Designing a minibinder for an Rrf2 family transcriptional regulator

An arginine on a target loop, met by a cluster of binder aspartates, is the most distinctive residue of this site. Beside it lies a helical surface of alanines and leucines with a polar rim. The target is an Rrf2 family transcriptional regulator from Verrucomicrobiota, and the binder is a helical protein of 64 residues. All structures and binding effects described here are computed predictions, not measurements.

Target sequence: MRISQKLDYASRAMVHLARKHDGQSVVRADDIAESEAIPSSFLAQILHELKRTGLVTSRRGKTGGWKLASAPAETTLLSVVEALEPESLGQHFDTSGDSGAAVSKTWEEVRQISREILEKHTLESMATSAEPMFYI

Starting binder: SREEDERKLFQVLEGLLESDPNISDEELIDAFLDYLDMPDDENVRRRLRRLFRRFMRARRAARQ

Computed backbone of the complex, before any changes:
Amino acid sequence: MRISQKLDYASRAMVHLARKHDGQSVVRADDIAESEAIPSSFLAQILHELKRTGLVTSRRGKTGGWKLASAPAETTLLSVVEALEPESLGQHFDTSGDSGAAVSKTWEEVRQISREILEKHTLESMATSAEPMFYI
Amino acid sequence: SREEDERKLFQVLEGLLESDPNISDEELIDAFLDYLDMPDDENVRRRLRRLFRRFMRARRAARQ
Repeated sequence: MRISQKLDYASRAMVHLARKHDGQSVVRADDIAESEAIPSSFLAQILHELKRTGLVTSRRGKTGGWKLASAPAETTLLSVVEALEPESLGQHFDTSGDSGAAVSKTWEEVRQISREILEKHTLESMATSAEPMFYI
Repeated sequence: SREEDERKLFQVLEGLLESDPNISDEELIDAFLDYLDMPDDENVRRRLRRLFRRFMRARRAARQ
């Protein structure tokens, strides 16, 4: 799995929206960009894509802004990755050559473990966590 | 400042075009209205079309 700069920025934006989430309020794009240190060109791209995939909604006008489309507890980091860069979850390689099948099996295991980790982390848990979930 | 505001608007437009190279002019306007929390009426859309034409000229000049 490869974590791009866009995916990192998008994750910050989504956790920010989760932290502000009350079901009604919206957050201005400028406030997200400032609070999370995200360049405007990246944030515009990110919010556009997140809206197209249904993870966020926007409200226009003087009191407009952005909010999560679903509850923070129902949105996983996996869903953010799948919406923005599904290819970052790894690719399937052909199984050519004497060793191709065995090597491919290892890559599939890595890919599956990565998906499981991303599915465990909800926006709610990331927005409210003050300590790591694991101490040992 | 007005110059800083215009630069920011152009950065937003550049980001949207990079995200969706096949975006239609009207979809680009919609995405821009969403990002900047602007009212959706014909006067605003007309002003945005002028802005986009200016942006495209500047973008073309910079790519020469």

Each mutant is made from the best design so far and compared with it. All mutations are in the binder.

1. What does G15F do in helix 1? Result: Predicted affinity decreases sharply. G15 only grazes target S41 and Q45, and with phenylalanine there the complex cannot be modelled reliably. Glycine probably allows a close approach that leaves no room for a ring.

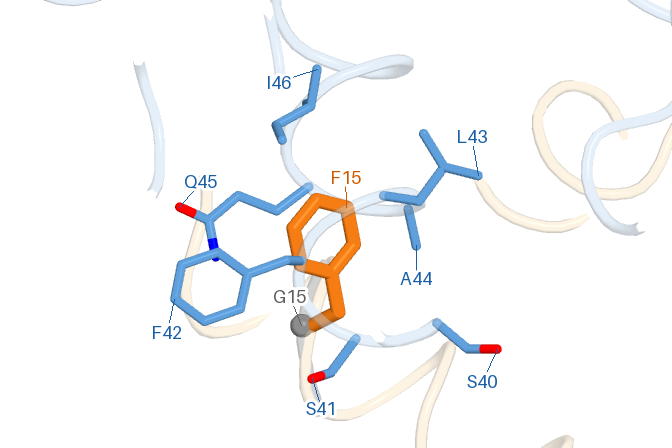
G15F is laid onto the earlier pose near target S41, A44 and Q45, with the old residue gray, the new one orange and target residues blue. Throughout, dashed lines are the polar contacts of just the one model drawn; the discussion ignores those that don't recur across predictions.

2. How does G15V fare together with D30Q in helix 2? Result: The pair is computed to be highly unfavorable. No convincing binding arrangement emerges. Valine may crowd target S41 and Q45, while neutral glutamine cannot keep the salt bridge from binder D30 to target R60. Either could be responsible.

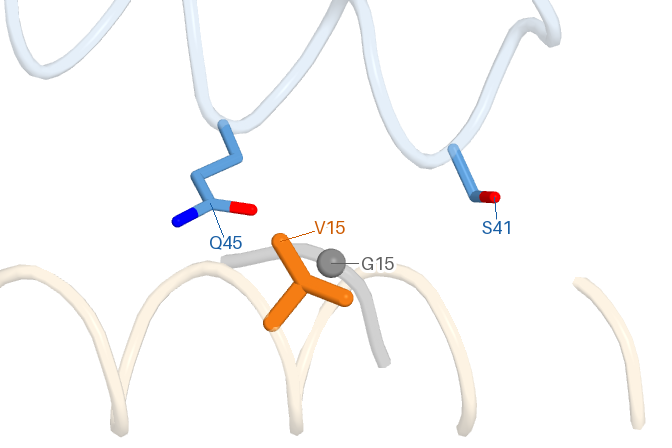
G15V is shown with target S41 and Q45.

3. What follows from V12E in helix 1 plus M38A in the loop after helix 2? Result: These mutations are predicted to weaken binding greatly. Beforehand, V12 rests against target A44, and M38 brushes target R60 and G61. Afterward, the binder's placement is uncertain. Burying a charge against alanine is a plausible cost, though V12E is not tested alone.

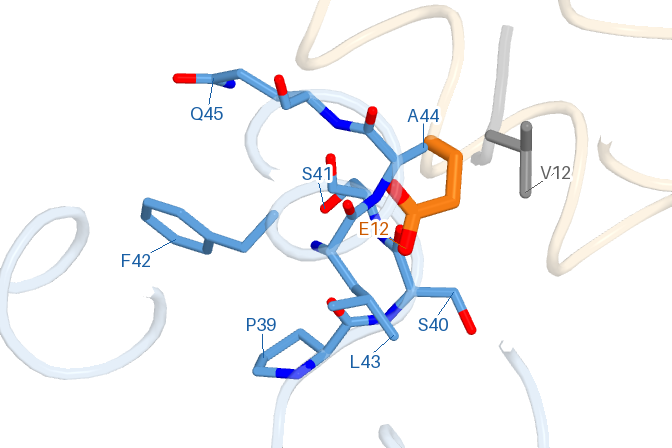
V12E is laid onto the earlier pose near target S40, S41 and A44.

4. What happens with D20E, in the loop after helix 1, and L36H in helix 2? Result: Predicted affinity increases, and both mutations are carried forward. Position 20 trades a salt bridge with target R52 for a hydrogen bond to target H48. H36 lightly touches target R28, where leucine had no steady partner. The backbone of binder Y35 gains a hydrogen bond to target W66, while binder D34 loses contact with target S58. Glutamate's longer reach may help, but the credit belongs to the pair.

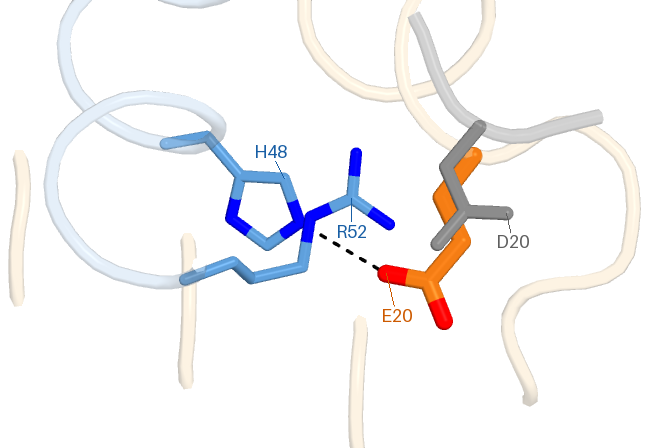
D20E is shown with target H48 and R52.

5. What if V12I accompanies the reversal E20D? Result: The predicted effect is strongly negative. I12 keeps the contact with target A44 and extends to S40, while D20 returns from target H48 to R52. Binder M38 gains a backbone hydrogen bond with target G61, but Y35 loses its bond to target W66. Extra bulk at 12 or the shorter acid at 20 may shift how the binder sits.

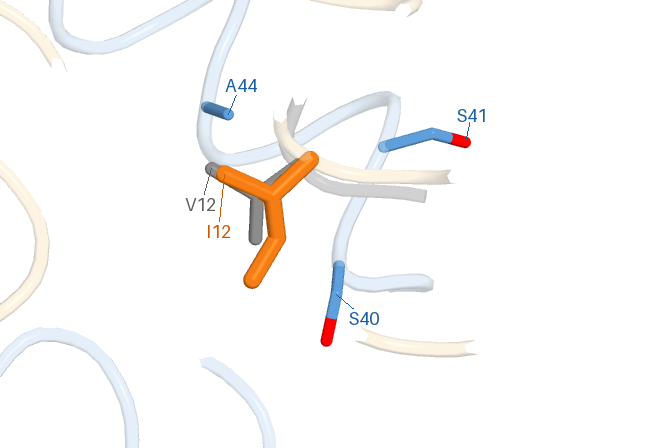
V12I is shown with target S40, S41 and A44.

6. How does helix 1 respond to G15Y? Result: Tyrosine is predicted to diminish binding severely. The light contact of glycine with target S41 and Q45 gives way to a complex with no dependable geometry. A hydroxyl could in principle pair with these polar residues, but the ring carrying it probably does not fit.

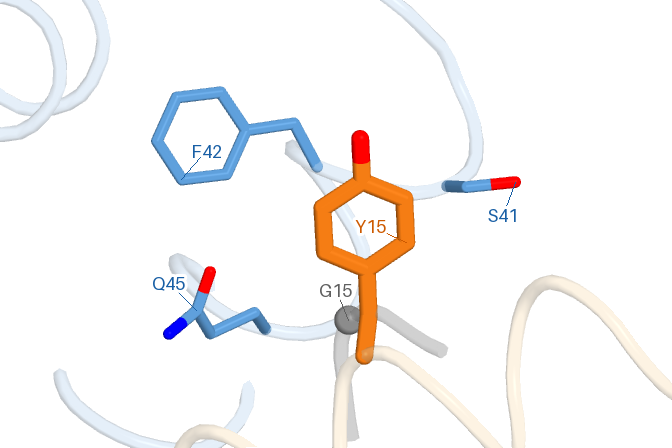
G15Y is shown with target S41, F42 and Q45.

7. What does G15F do now that the binder carries E20 and H36? Result: It is again computed to be very unfavorable. As before, no reliable complex is found. The changes elsewhere do not appear to open any space beside target S41 and Q45.

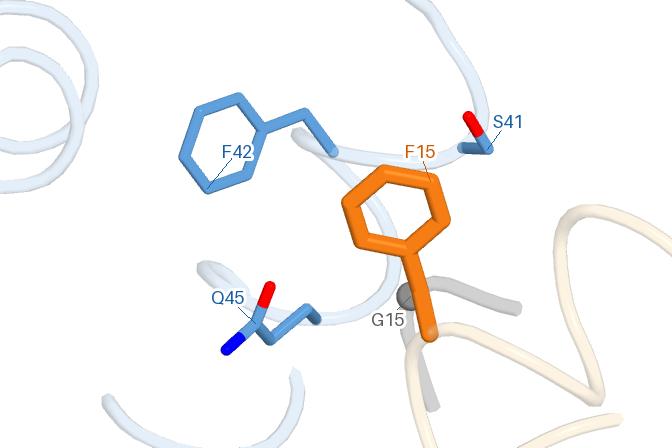
G15F is shown with target S41, F42 and Q45.

8. What comes of Q11E in helix 1 with D37W just after helix 2? Result: Predicted affinity decreases. Position 11 skims target S40 and S41 either way. D37 forms a salt bridge with target R28, lies against G64 and G65, and bonds backbone to backbone with G61. W37 instead leans on target R28 and K62 and moves its backbone bond to K62. Binder D34 and M38 gain hydrogen bonds to target S58 and G61, respectively, but Y35 loses its bond to target W66. The rearrangement suggests that tryptophan suits this glycine-rich loop poorly, although Q11E may contribute.

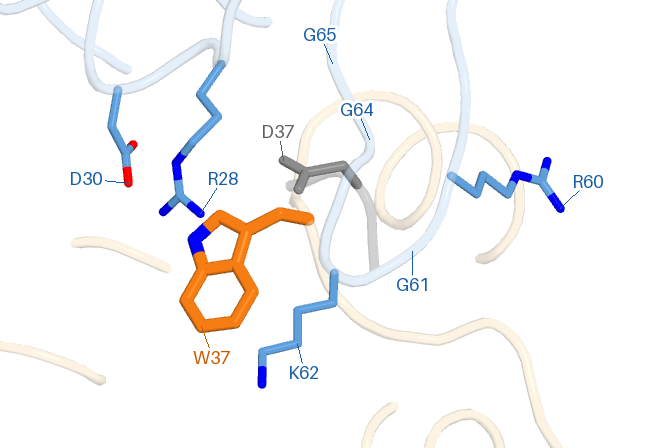
D37W is shown with target R28, G61, K62, G64 and G65.

9. How do L33N and Y35H, both in helix 2, affect the design? Result: Together they are predicted to weaken binding drastically. L33 lies against target R60, and Y35 nestles among target A29, L43, A44 and L47. The mutant has no trustworthy placement. Both replacements are more polar, so lost hydrophobic contact is a likely cause, with each one's share unknown.

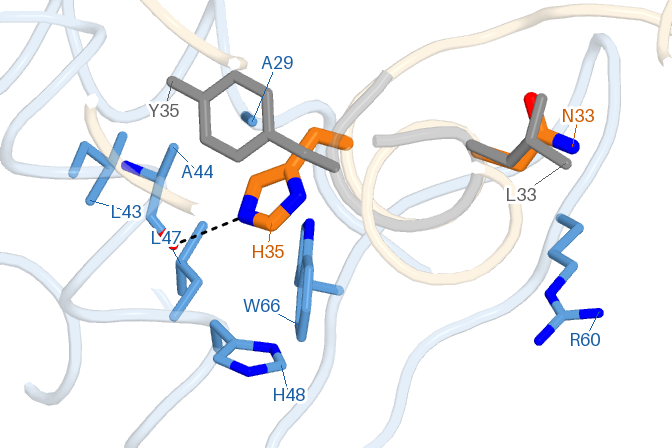
Y35H and L33N are shown with target A29, L43, A44, L47 and R60.

10. What is the effect of L16V in helix 1? Result: The predicted effect is negative. Leucine spans target A44 and H48, whereas the shorter valine reaches only H48. Binder S19 also loses contact with target Q45, and Y35 its bond to target W66. New hydrogen bonds from binder D34 to target S58 and binder D37 to target G65 apparently do not make up for the lost reach.

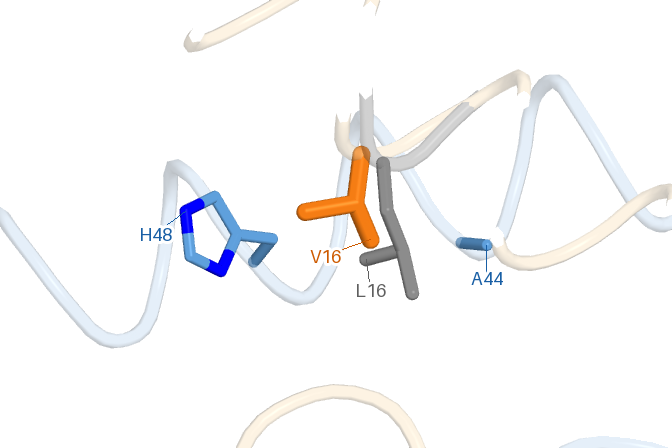
L16V is shown with target A44 and H48.

11. What does L33I do in helix 2? Result: Predicted affinity is essentially unchanged, and L33 stays. Isoleucine rests against target R60 as leucine does, and binder M38 adds a backbone hydrogen bond with target G61. Either isomer seems able to cover the hydrocarbon stretch of the arginine.

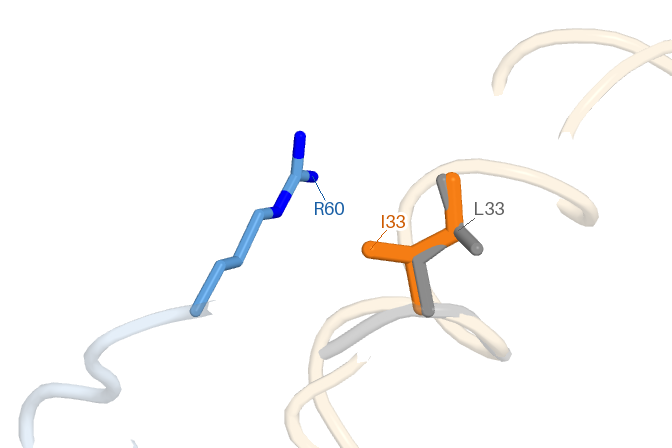
L33I is shown with target R60.

12. How does Y35W fare in helix 2? Result: Tryptophan is computed to be strongly unfavorable. Tyrosine sits among target A29, L43, A44 and L47, but the mutant cannot be placed with any certainty. The double ring is probably too large or badly shaped for this hydrophobic patch.

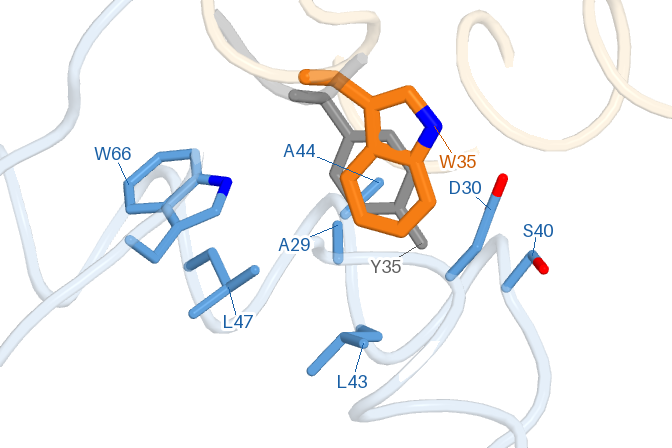
Y35W is shown with target A29, L43, A44, L47 and W66.

13. What happens with D37A in the loop after helix 2? Result: Alanine is predicted to boost binding, and it is carried forward. The salt bridge to target R28 and the contact with G65 disappear, yet A37 keeps the backbone bond with target G61 and stays against G64. The backbone of binder H36 now hydrogen-bonds to target R28. A small neutral side chain may fit this loop without the cost of stripping water from a carboxylate.

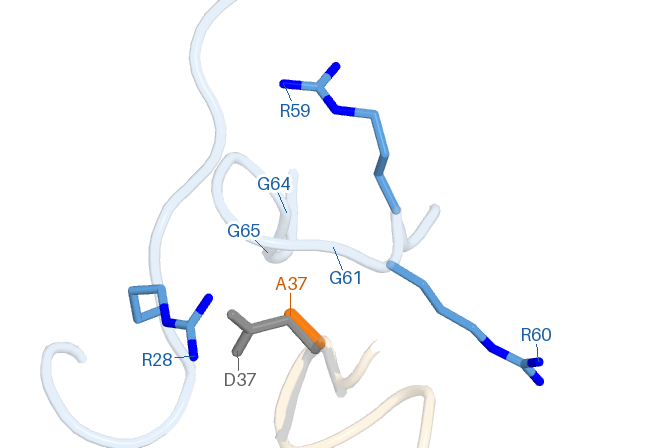
D37A is shown with target R28, G61, G64 and G65.

14. What do S19V in helix 1 and Y35F in helix 2 do together? Result: The predicted effect is about neutral, and neither is kept. V19 loses serine's hydrogen bond to target E49 but still touches Q45 and E49 and adds H48, which binder E20 now also leans on. F35 preserves tyrosine's hydrophobic contacts and its backbone bond to target W66. The ring thus seems to matter more than the hydroxyl, though the two mutations could offset each other.

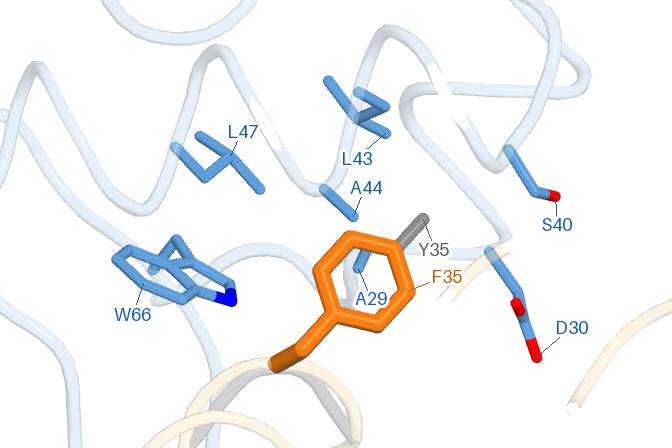
Y35F is shown with target A29, L43, A44, L47 and W66.

15. What about V12T in helix 1 with D40W in the loop before helix 3? Result: Predicted affinity decreases steeply. Threonine, a polar near-match for valine in shape, scarcely reaches target A44. W40 replaces a salt bridge to target R60 with a glancing touch. Binder R45 no longer lies near the like charge of target R60, but any relief is apparently outweighed by one or both losses.

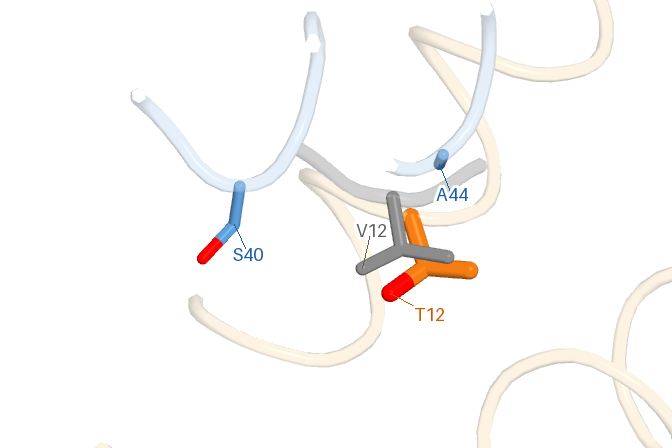
V12T is shown with target S40 and A44.

16. How does the design respond to Y35D in helix 2? Result: Aspartate is predicted to diminish binding greatly. No credible complex remains. The mutation removes the ring from target A29, L43, A44 and L47 and offers a short, charged group, which is probably a poor partner for these nonpolar residues.

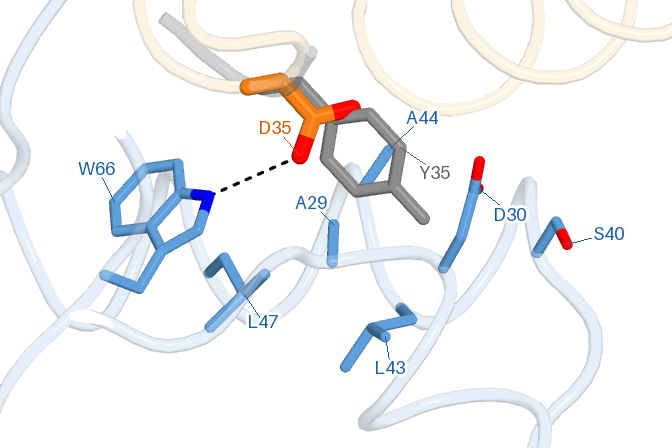
Y35D is shown with target A29, L43, A44 and L47.

The best design overall is mutant 13, which carries D20E, L36H and D37A. Its predicted binding is far stronger than that of the starting binder, and its interface is modelled with confidence.

Final binder: SREEDERKLFQVLEGLLESEPNISDEELIDAFLDYHAMPDDENVRRRLRRLFRRFMRARRAARQ

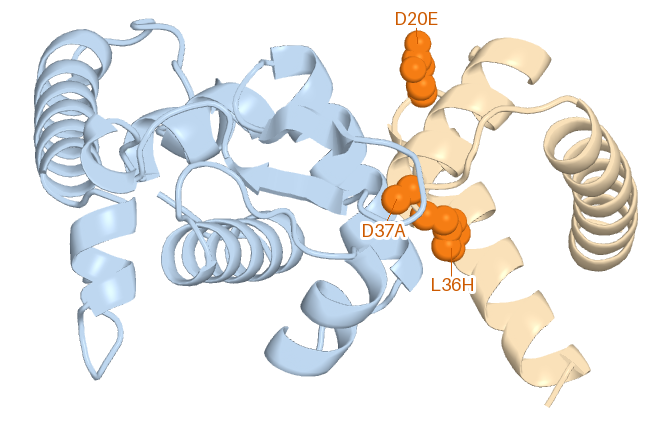
The final complex has the target in pale blue and the binder in pale orange, with the side chains from D20E, L36H and D37A as orange spheres.

What does this target want from a binder? The predictions favor a closely fitted hydrophobic center. Binder position 35 suits tyrosine, and probably phenylalanine, against target A29, L43, A44 and L47. In helix 1, the models prefer glycine at 15 and the reach of leucine at 16. Valine is the safest choice at 12, although its replacements all come paired with other mutations.

Around target R60, the favored design keeps acids at binder positions 30, 34 and 40, with leucine or isoleucine at 33. The case for each acid rests mainly on its modelled contacts. At the rim, the predictions favor binder E20 and H36 as a pair, facing target H48 and R28, and a small alanine at 37 whose backbone meets target G61.

The changes to avoid, by these predictions, are added bulk at 15, shortening at 16, and tryptophan or aspartate at 35. A salt bridge at the rim need not be preserved for its own sake, since both computed improvements give one up while gaining hydrogen bonding.